Engineer: A tryptophan on a helix stands out in this site on a TIR domain-containing protein from a Chloroflexota bacterium.

The target is: MTRTVFLSFAAEDQWLASALRSEAEHRGGGLEFRDSAVWEPFGRARRAHVERLLRACSATICLVGKTTWRSDAVNWEIRKSRQLGKRVIAVRLSPEVSRFPEALIKPGVTVLPRDIEEVARALDVAA

The starting nanobody is: QVQLVESGGGSVQAGGSLRLSCAASGNISGIVRMGWFRQGPGKEREGVASIIRSTGTTYYTDSVKGRFTISQDNAKNTIYLQMNSLKPEDTAMYFCAGDARRRDPLGSGKSTFYWGRGTQVTVSS

In silico complex, binder last:
Amino acid sequence: MTRTVFLSFAAEDQWLASALRSEAEHRGGGLEFRDSAVWEPFGRARRAHVERLLRACSATICLVGKTTWRSDAVNWEIRKSRQLGKRVIAVRLSPEVSRFPEALIKPGVTVLPRDIEEVARALDVAA
Amino acid sequence: QVQLVESGGGSVQAGGSLRLSCAASGNISGIVRMGWFRQGPGKEREGVASIIRSTGTTYYTDSVKGRFTISQDNAKNTIYLQMNSLKPEDTAMYFCAGDARRRDPLGSGKSTFYWGRGTQVTVSS
């Protein structure tokens, strides 16, 4: 079963997000990622586009790097994902990451290491 | 089609140095960023350092800052990772990677991220 998942991340982490997408593709295990172009200004048009993407995805992953906590776009995307009833999980991009977006912080949020197999397991309904 | 070939791995004592190289070939004009990931025994793959080809701007993960230096020779389509003051914790398979521009801003297209085969670095105490 293929899971289409929205990736939310800060602009400087795009290279790490691209790497994770490539790992999922090479894994060949039914994970497909979507994201928005982080180079677009965070305004009405971008928010409308992201909402359309979120509605088509079954879950949202927040990739948490050093500056992700202060990204207005990431915080909005997480809040919007929750409003649309989408599951939200966090992936730390490195072990040193300790600060999380405010919208992400709630009891019981799943936080995973950067490991495509753990991500796939967490998103499988049967697992 | 892009091919990345790493070299320069090996075994050294703690405190030693190694220099990794990664030569890129094929249709490399679209690659905007190159760099290094590593994966240690029983650990997840992590980013180490990267460089933007057009500007030379560098990025490092915190655990290697001040010890590792990434550089490029664009005439040879090669990047380097100078690794100084090596620690046993730096033991890993080191992968060269190249990030090409995304072709679809909706994120539905094929991956444009290329991996090398990796080169082993082993640091003994």

How do they meet?

Analyst: Every structure and binding effect here is a prediction, not a measurement. That tryptophan is target W15, surrounded by binder R33, F37, S50, A97, D99 and F113. Numbering is sequential along each chain rather than by an antibody scheme, and all mutations are in the binder.

Engineer: What does S111T do in CDR3?

Analyst: It is expected to hurt. Serine rests against target S22 and makes a backbone hydrogen bond to target E25, whereas threonine touches and hydrogen-bonds to target R21. The pose shifts, and despite new contacts elsewhere, binder R102 loses its salt bridge to target D35, a possible cost.

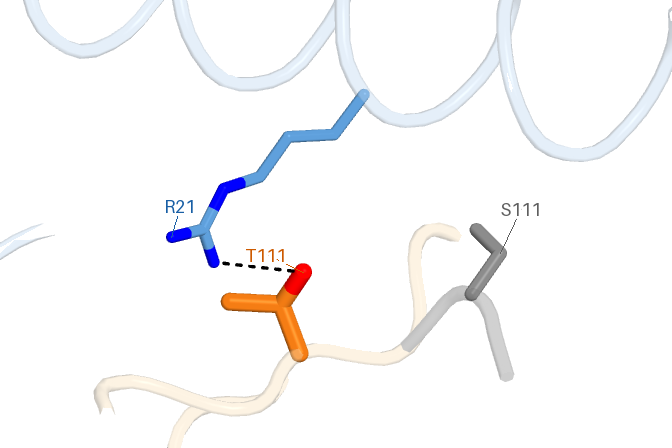
S111T beside target R21, with the old binder overlaid on the new pose, the old side chain gray, the new one orange and target residues blue. In every panel, a dashed line is a polar contact in that particular model; some don't hold up in repeat predictions, and the text doesn't count them.

Engineer: And R33I in CDR1?

Analyst: Predicted affinity rises, making this the parent sequence. Arginine touches only target W15, while isoleucine, in a shifted pose, meets target Q14, W15 and W39. A compact hydrophobic group plausibly suits those two aromatic rings. Binder I52 also reaches target W39, and binder W36 gains a backbone hydrogen bond to target W15.

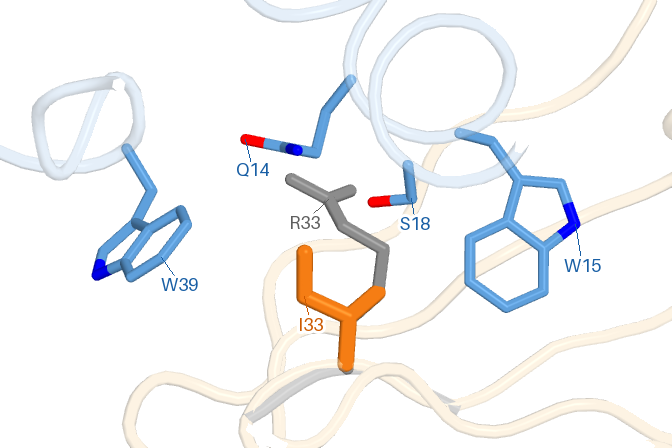
R33I among target Q14, W15, S18 and W39, with the old binder overlaid on the new pose.

Engineer: How does D99T fare in CDR3?

Analyst: It underperforms badly in silico. Aspartate now lies against target S18 and hydrogen-bonds to it. Threonine may be a poor substitute for that carboxylate, but the variant has no reliable placement to inspect.

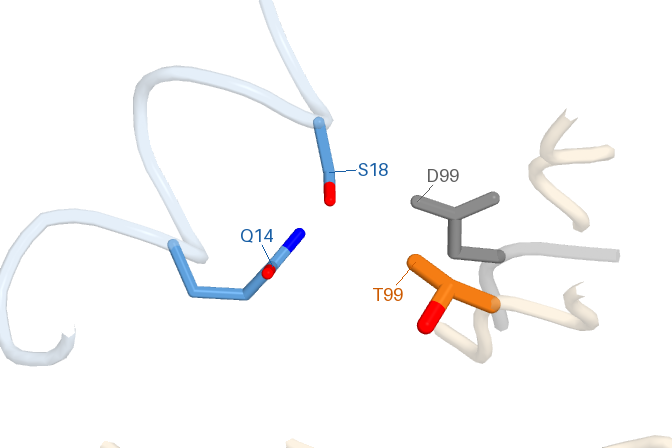
D99T near target Q14 and S18.

Engineer: What about F113W, in the same loop?

Analyst: Predicted affinity falls sharply. Phenylalanine lies along the target helix at W15, S18 and S22. The larger indole may not fit there, though the resulting complex is too uncertain to show it.

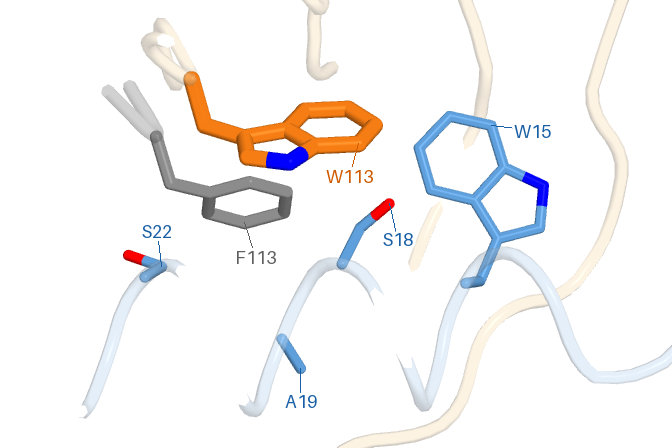
F113W alongside target W15, S18, A19 and S22.

Engineer: The next step is G107N+G109V, also in CDR3.

Analyst: The pair scores below the parent sequence. Position 107 only grazes target H49 either way. Position 109 trades a backbone hydrogen bond to target R21 for faint contacts with target R34, D35, H49 and L53. Binder R101 newly touches target W39, but the loop may need the flexibility of one or both glycines.

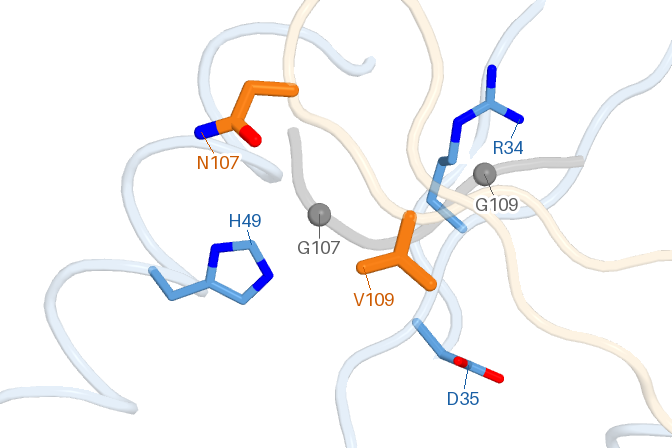
G107N+G109V near target R34, D35 and H49.

Engineer: And G35F+S111N?

Analyst: Together they are predicted to weaken binding greatly. G35 in CDR1 just brushes target W15, as S111 does target R21 and E25. The variant cannot be placed with confidence. Crowding near the tryptophan is conceivable, but either mutation could be responsible.

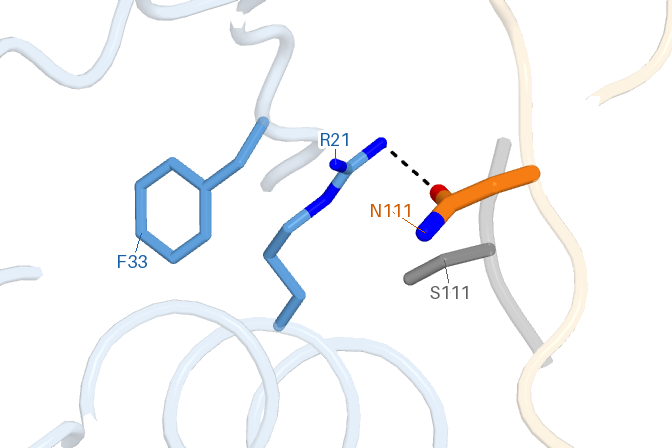
S111N with target R21 and target F33.

Engineer: What happens with K110I in CDR3?

Analyst: Predicted affinity falls. Lysine forms a salt bridge with target E25 and leans on target E32. Isoleucine keeps neither contact and merely skims target R21, suggesting that this acidic patch prefers a positive charge.

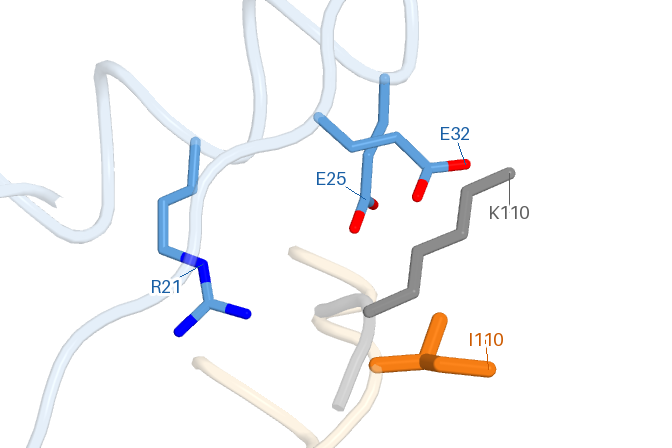
K110I near target R21, E25 and E32.

Engineer: How about Y59V+L106T?

Analyst: This step underperforms in silico. In CDR2, tyrosine covers target A11 and E12, while valine reaches only the latter. In CDR3, leucine sits against target L53 and A56, with a backbone hydrogen bond to target H49, while threonine holds no lasting contact. Both smaller side chains give up packing, so either may contribute.

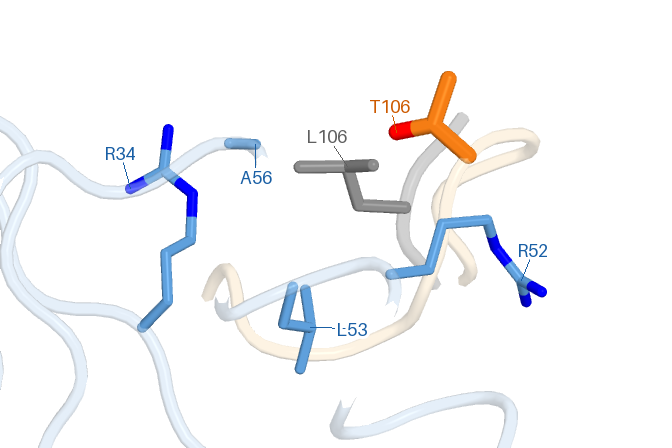
L106T with target R34, R52, L53 and A56.

Engineer: What does S111G do?

Analyst: It is expected to help, and it joins R33I in the parent sequence. Like serine, glycine hardly touches target R21 and E25, but binder D99 gains a salt bridge to target R21. Removing the side chain may let CDR3 settle more comfortably, consistent with the poorer threonine and asparagine variants.

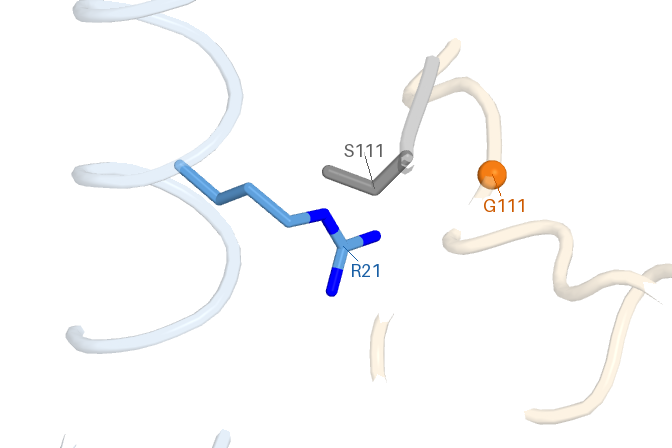
S111G beside target R21.

Engineer: And Y59P?

Analyst: It scores below the parent sequence. Tyrosine's packing against target A11 and E12 disappears, and proline makes no stable contact in return. It probably lacks the reach, and it may also strain the backbone.

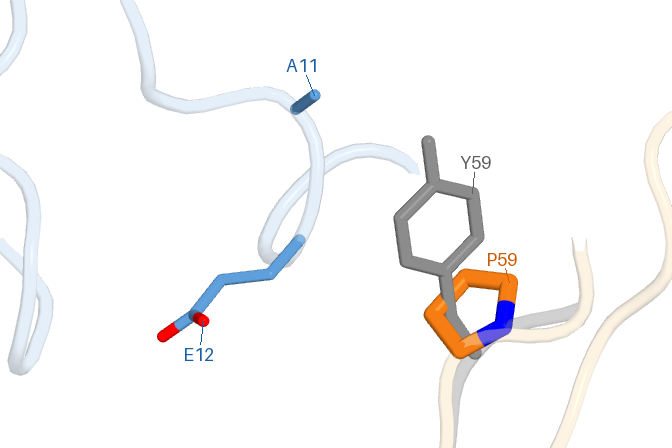
Y59P near target A11 and E12.

Engineer: Staying in CDR2, what about I52F?

Analyst: That is predicted to weaken binding. Isoleucine touches target W39, and phenylalanine keeps that contact while adding target Q14. The contacts alone do not explain the decline.

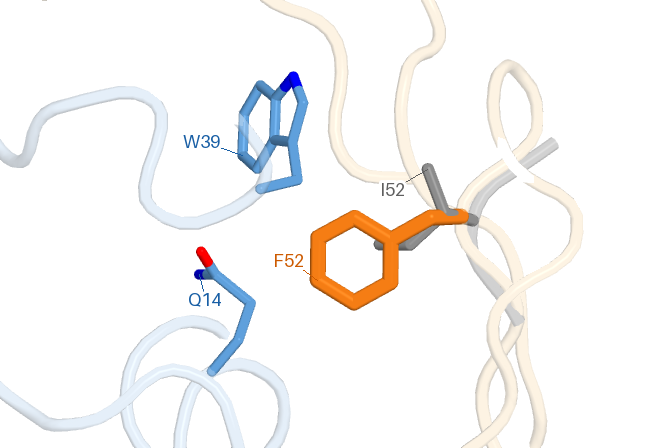
I52F beside target Q14 and W39.

Engineer: How does I33V+T112Y fare?

Analyst: Predicted affinity falls steeply. I33 nestles among target Q14, W15 and W39, while T112 in CDR3 scarcely reaches target E25. No dependable pose emerges for the pair. Valine might underfill its space or tyrosine might disturb the loop, and this step cannot separate the two.

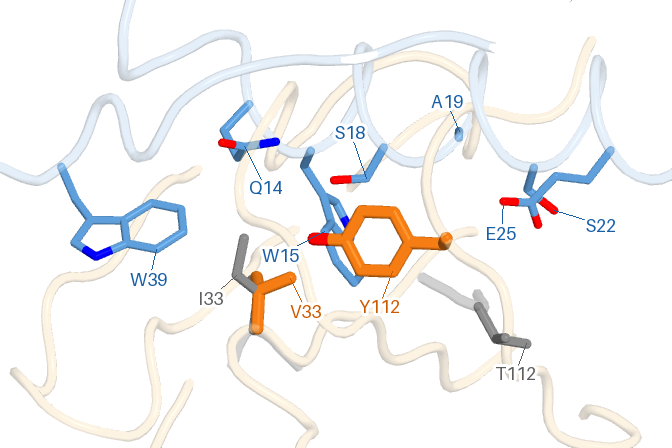
I33V+T112Y overlaid on the earlier pose, with target residues including Q14, W15, E25 and W39.

Engineer: And P105S+F113M in CDR3?

Analyst: The pair outperforms the parent sequence in silico, and both are carried forward. Position 105 has no persistent target contact before or after, and methionine meets target W15, S18 and S22 just as phenylalanine does. The gains lie elsewhere: binder V32 touches target W39, binder D104 forms a salt bridge with target R34, and binder L106 makes a backbone hydrogen bond to target H49. The loop may adapt more freely, but neither mutation can take sole credit.

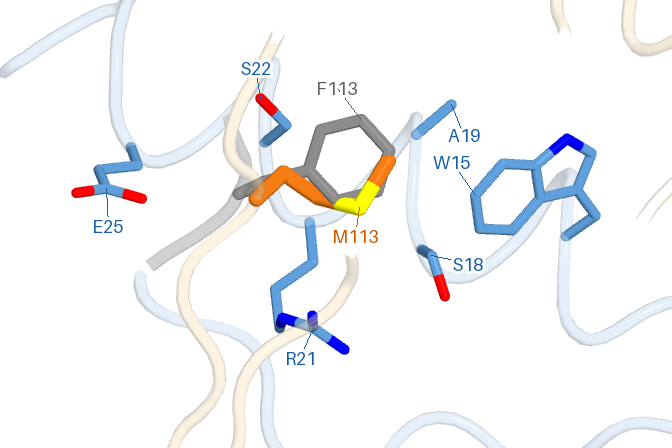
F113M alongside target W15, S18, A19, R21, S22 and E25.

Engineer: What does I33F do?

Analyst: It is expected to hurt considerably. Phenylalanine keeps target Q14 and W15 but exchanges target W39 for S18. Binder W36 and A49 lose their backbone hydrogen bonds to target W15, and binder A97 loses its packing there. The bulky ring seems to unseat the tryptophan.

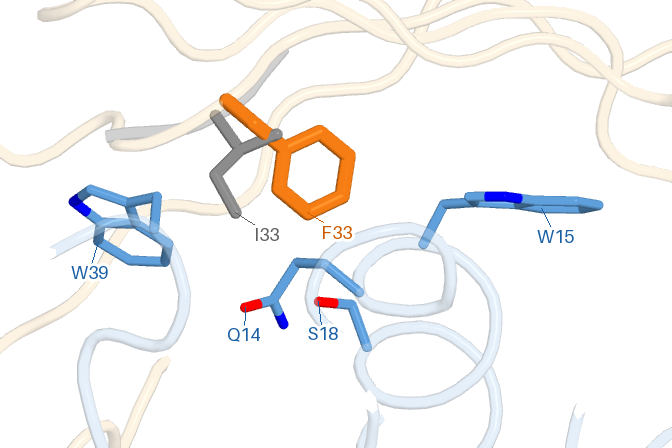
I33F among target Q14, W15, S18 and W39.

Engineer: What about Y59N+D99T?

Analyst: It scores far below the parent sequence. Y59 covers target A11 and E12, while D99 hydrogen-bonds to target S18 and pairs with target R21. The variant's contacts are too uncertain to read. D99T alone is very damaging in an earlier step, so it could be enough here.

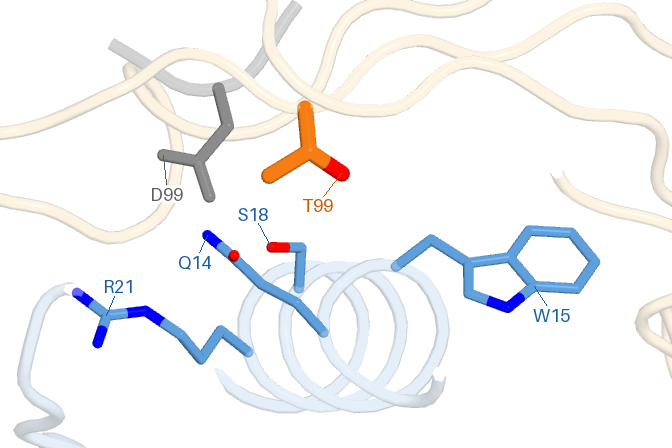
D99T with target Q14, W15, S18 and R21.

Engineer: And I33Q+R101P?

Analyst: These are predicted to weaken binding severely. Of isoleucine's partners, glutamine keeps only target W15. In CDR3, proline removes a positive charge close to target R21, which it only grazes, but sacrifices the salt bridge to target D35. Hydrogen bonds from binder G111 to target R21 and binder W115 to target S22 also vanish. Lost packing and lost charge pairing may both matter.

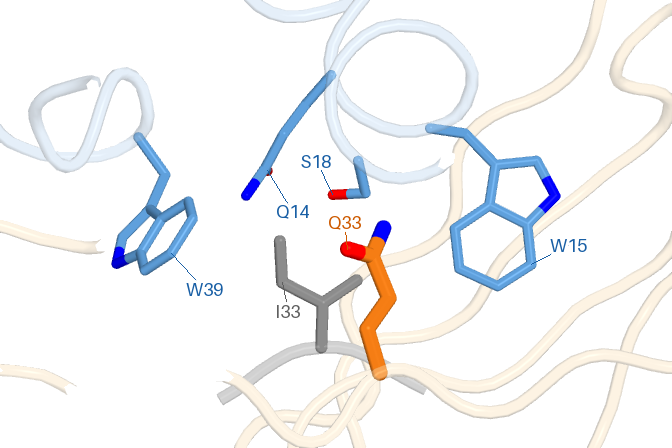
I33Q among target Q14, W15, S18 and W39.

Engineer: How does G109R+K110I fare?

Analyst: It underperforms in silico. Position 109 stays at the fringe of target R34 and D35. Isoleucine at 110 preserves packing against target R34 but loses lysine's salt bridge, now to target E32, and binder V32 leaves target W39. This echoes K110I alone, although G109R may contribute.

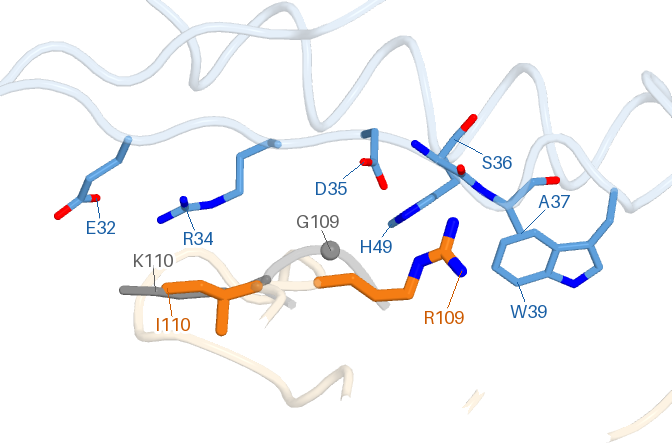
G109R+K110I with target residues including E32, R34, D35 and W39.

Engineer: Which design comes out best?

Analyst: The one carrying R33I+P105S+S111G+F113M, which scores far above the start and has a confidently predicted interface.

Its sequence is: QVQLVESGGGSVQAGGSLRLSCAASGNISGIVIMGWFRQGPGKEREGVASIIRSTGTTYYTDSVKGRFTISQDNAKNTIYLQMNSLKPEDTAMYFCAGDARRRDSLGSGKGTMYWGRGTQVTVSS

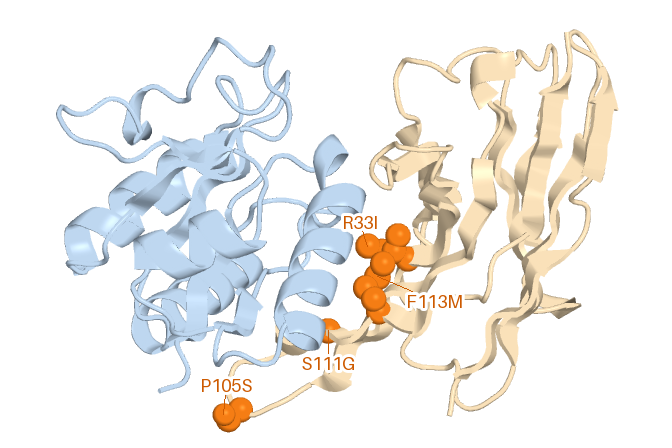
The whole complex, with the target pale blue, the binder pale orange and side chains that differ from the start as orange spheres.

Engineer: What does this target want from a binder?

Analyst: The predictions favor a snug enclosure for target W15, built from binder I33, F37, S50, A97 and M113, with backbone hydrogen bonds from binder W36 and A49. Hydrophobic groups of moderate size suit this region: isoleucine at binder positions 33 and 52, and methionine or phenylalanine at 113. Further out, they favor tyrosine at 59 against target A11 and E12, and probably leucine at 106 against target L53 and A56.

They also favor complementary charges along CDR3, with binder D99, R101, D104 and K110 facing target R21, D35, R34 and E32 respectively, and a glycine at binder position 111. They argue against bulkier rings at binder positions 33, 52 and 113, shortening Y59, and removing the charge from D99 or K110.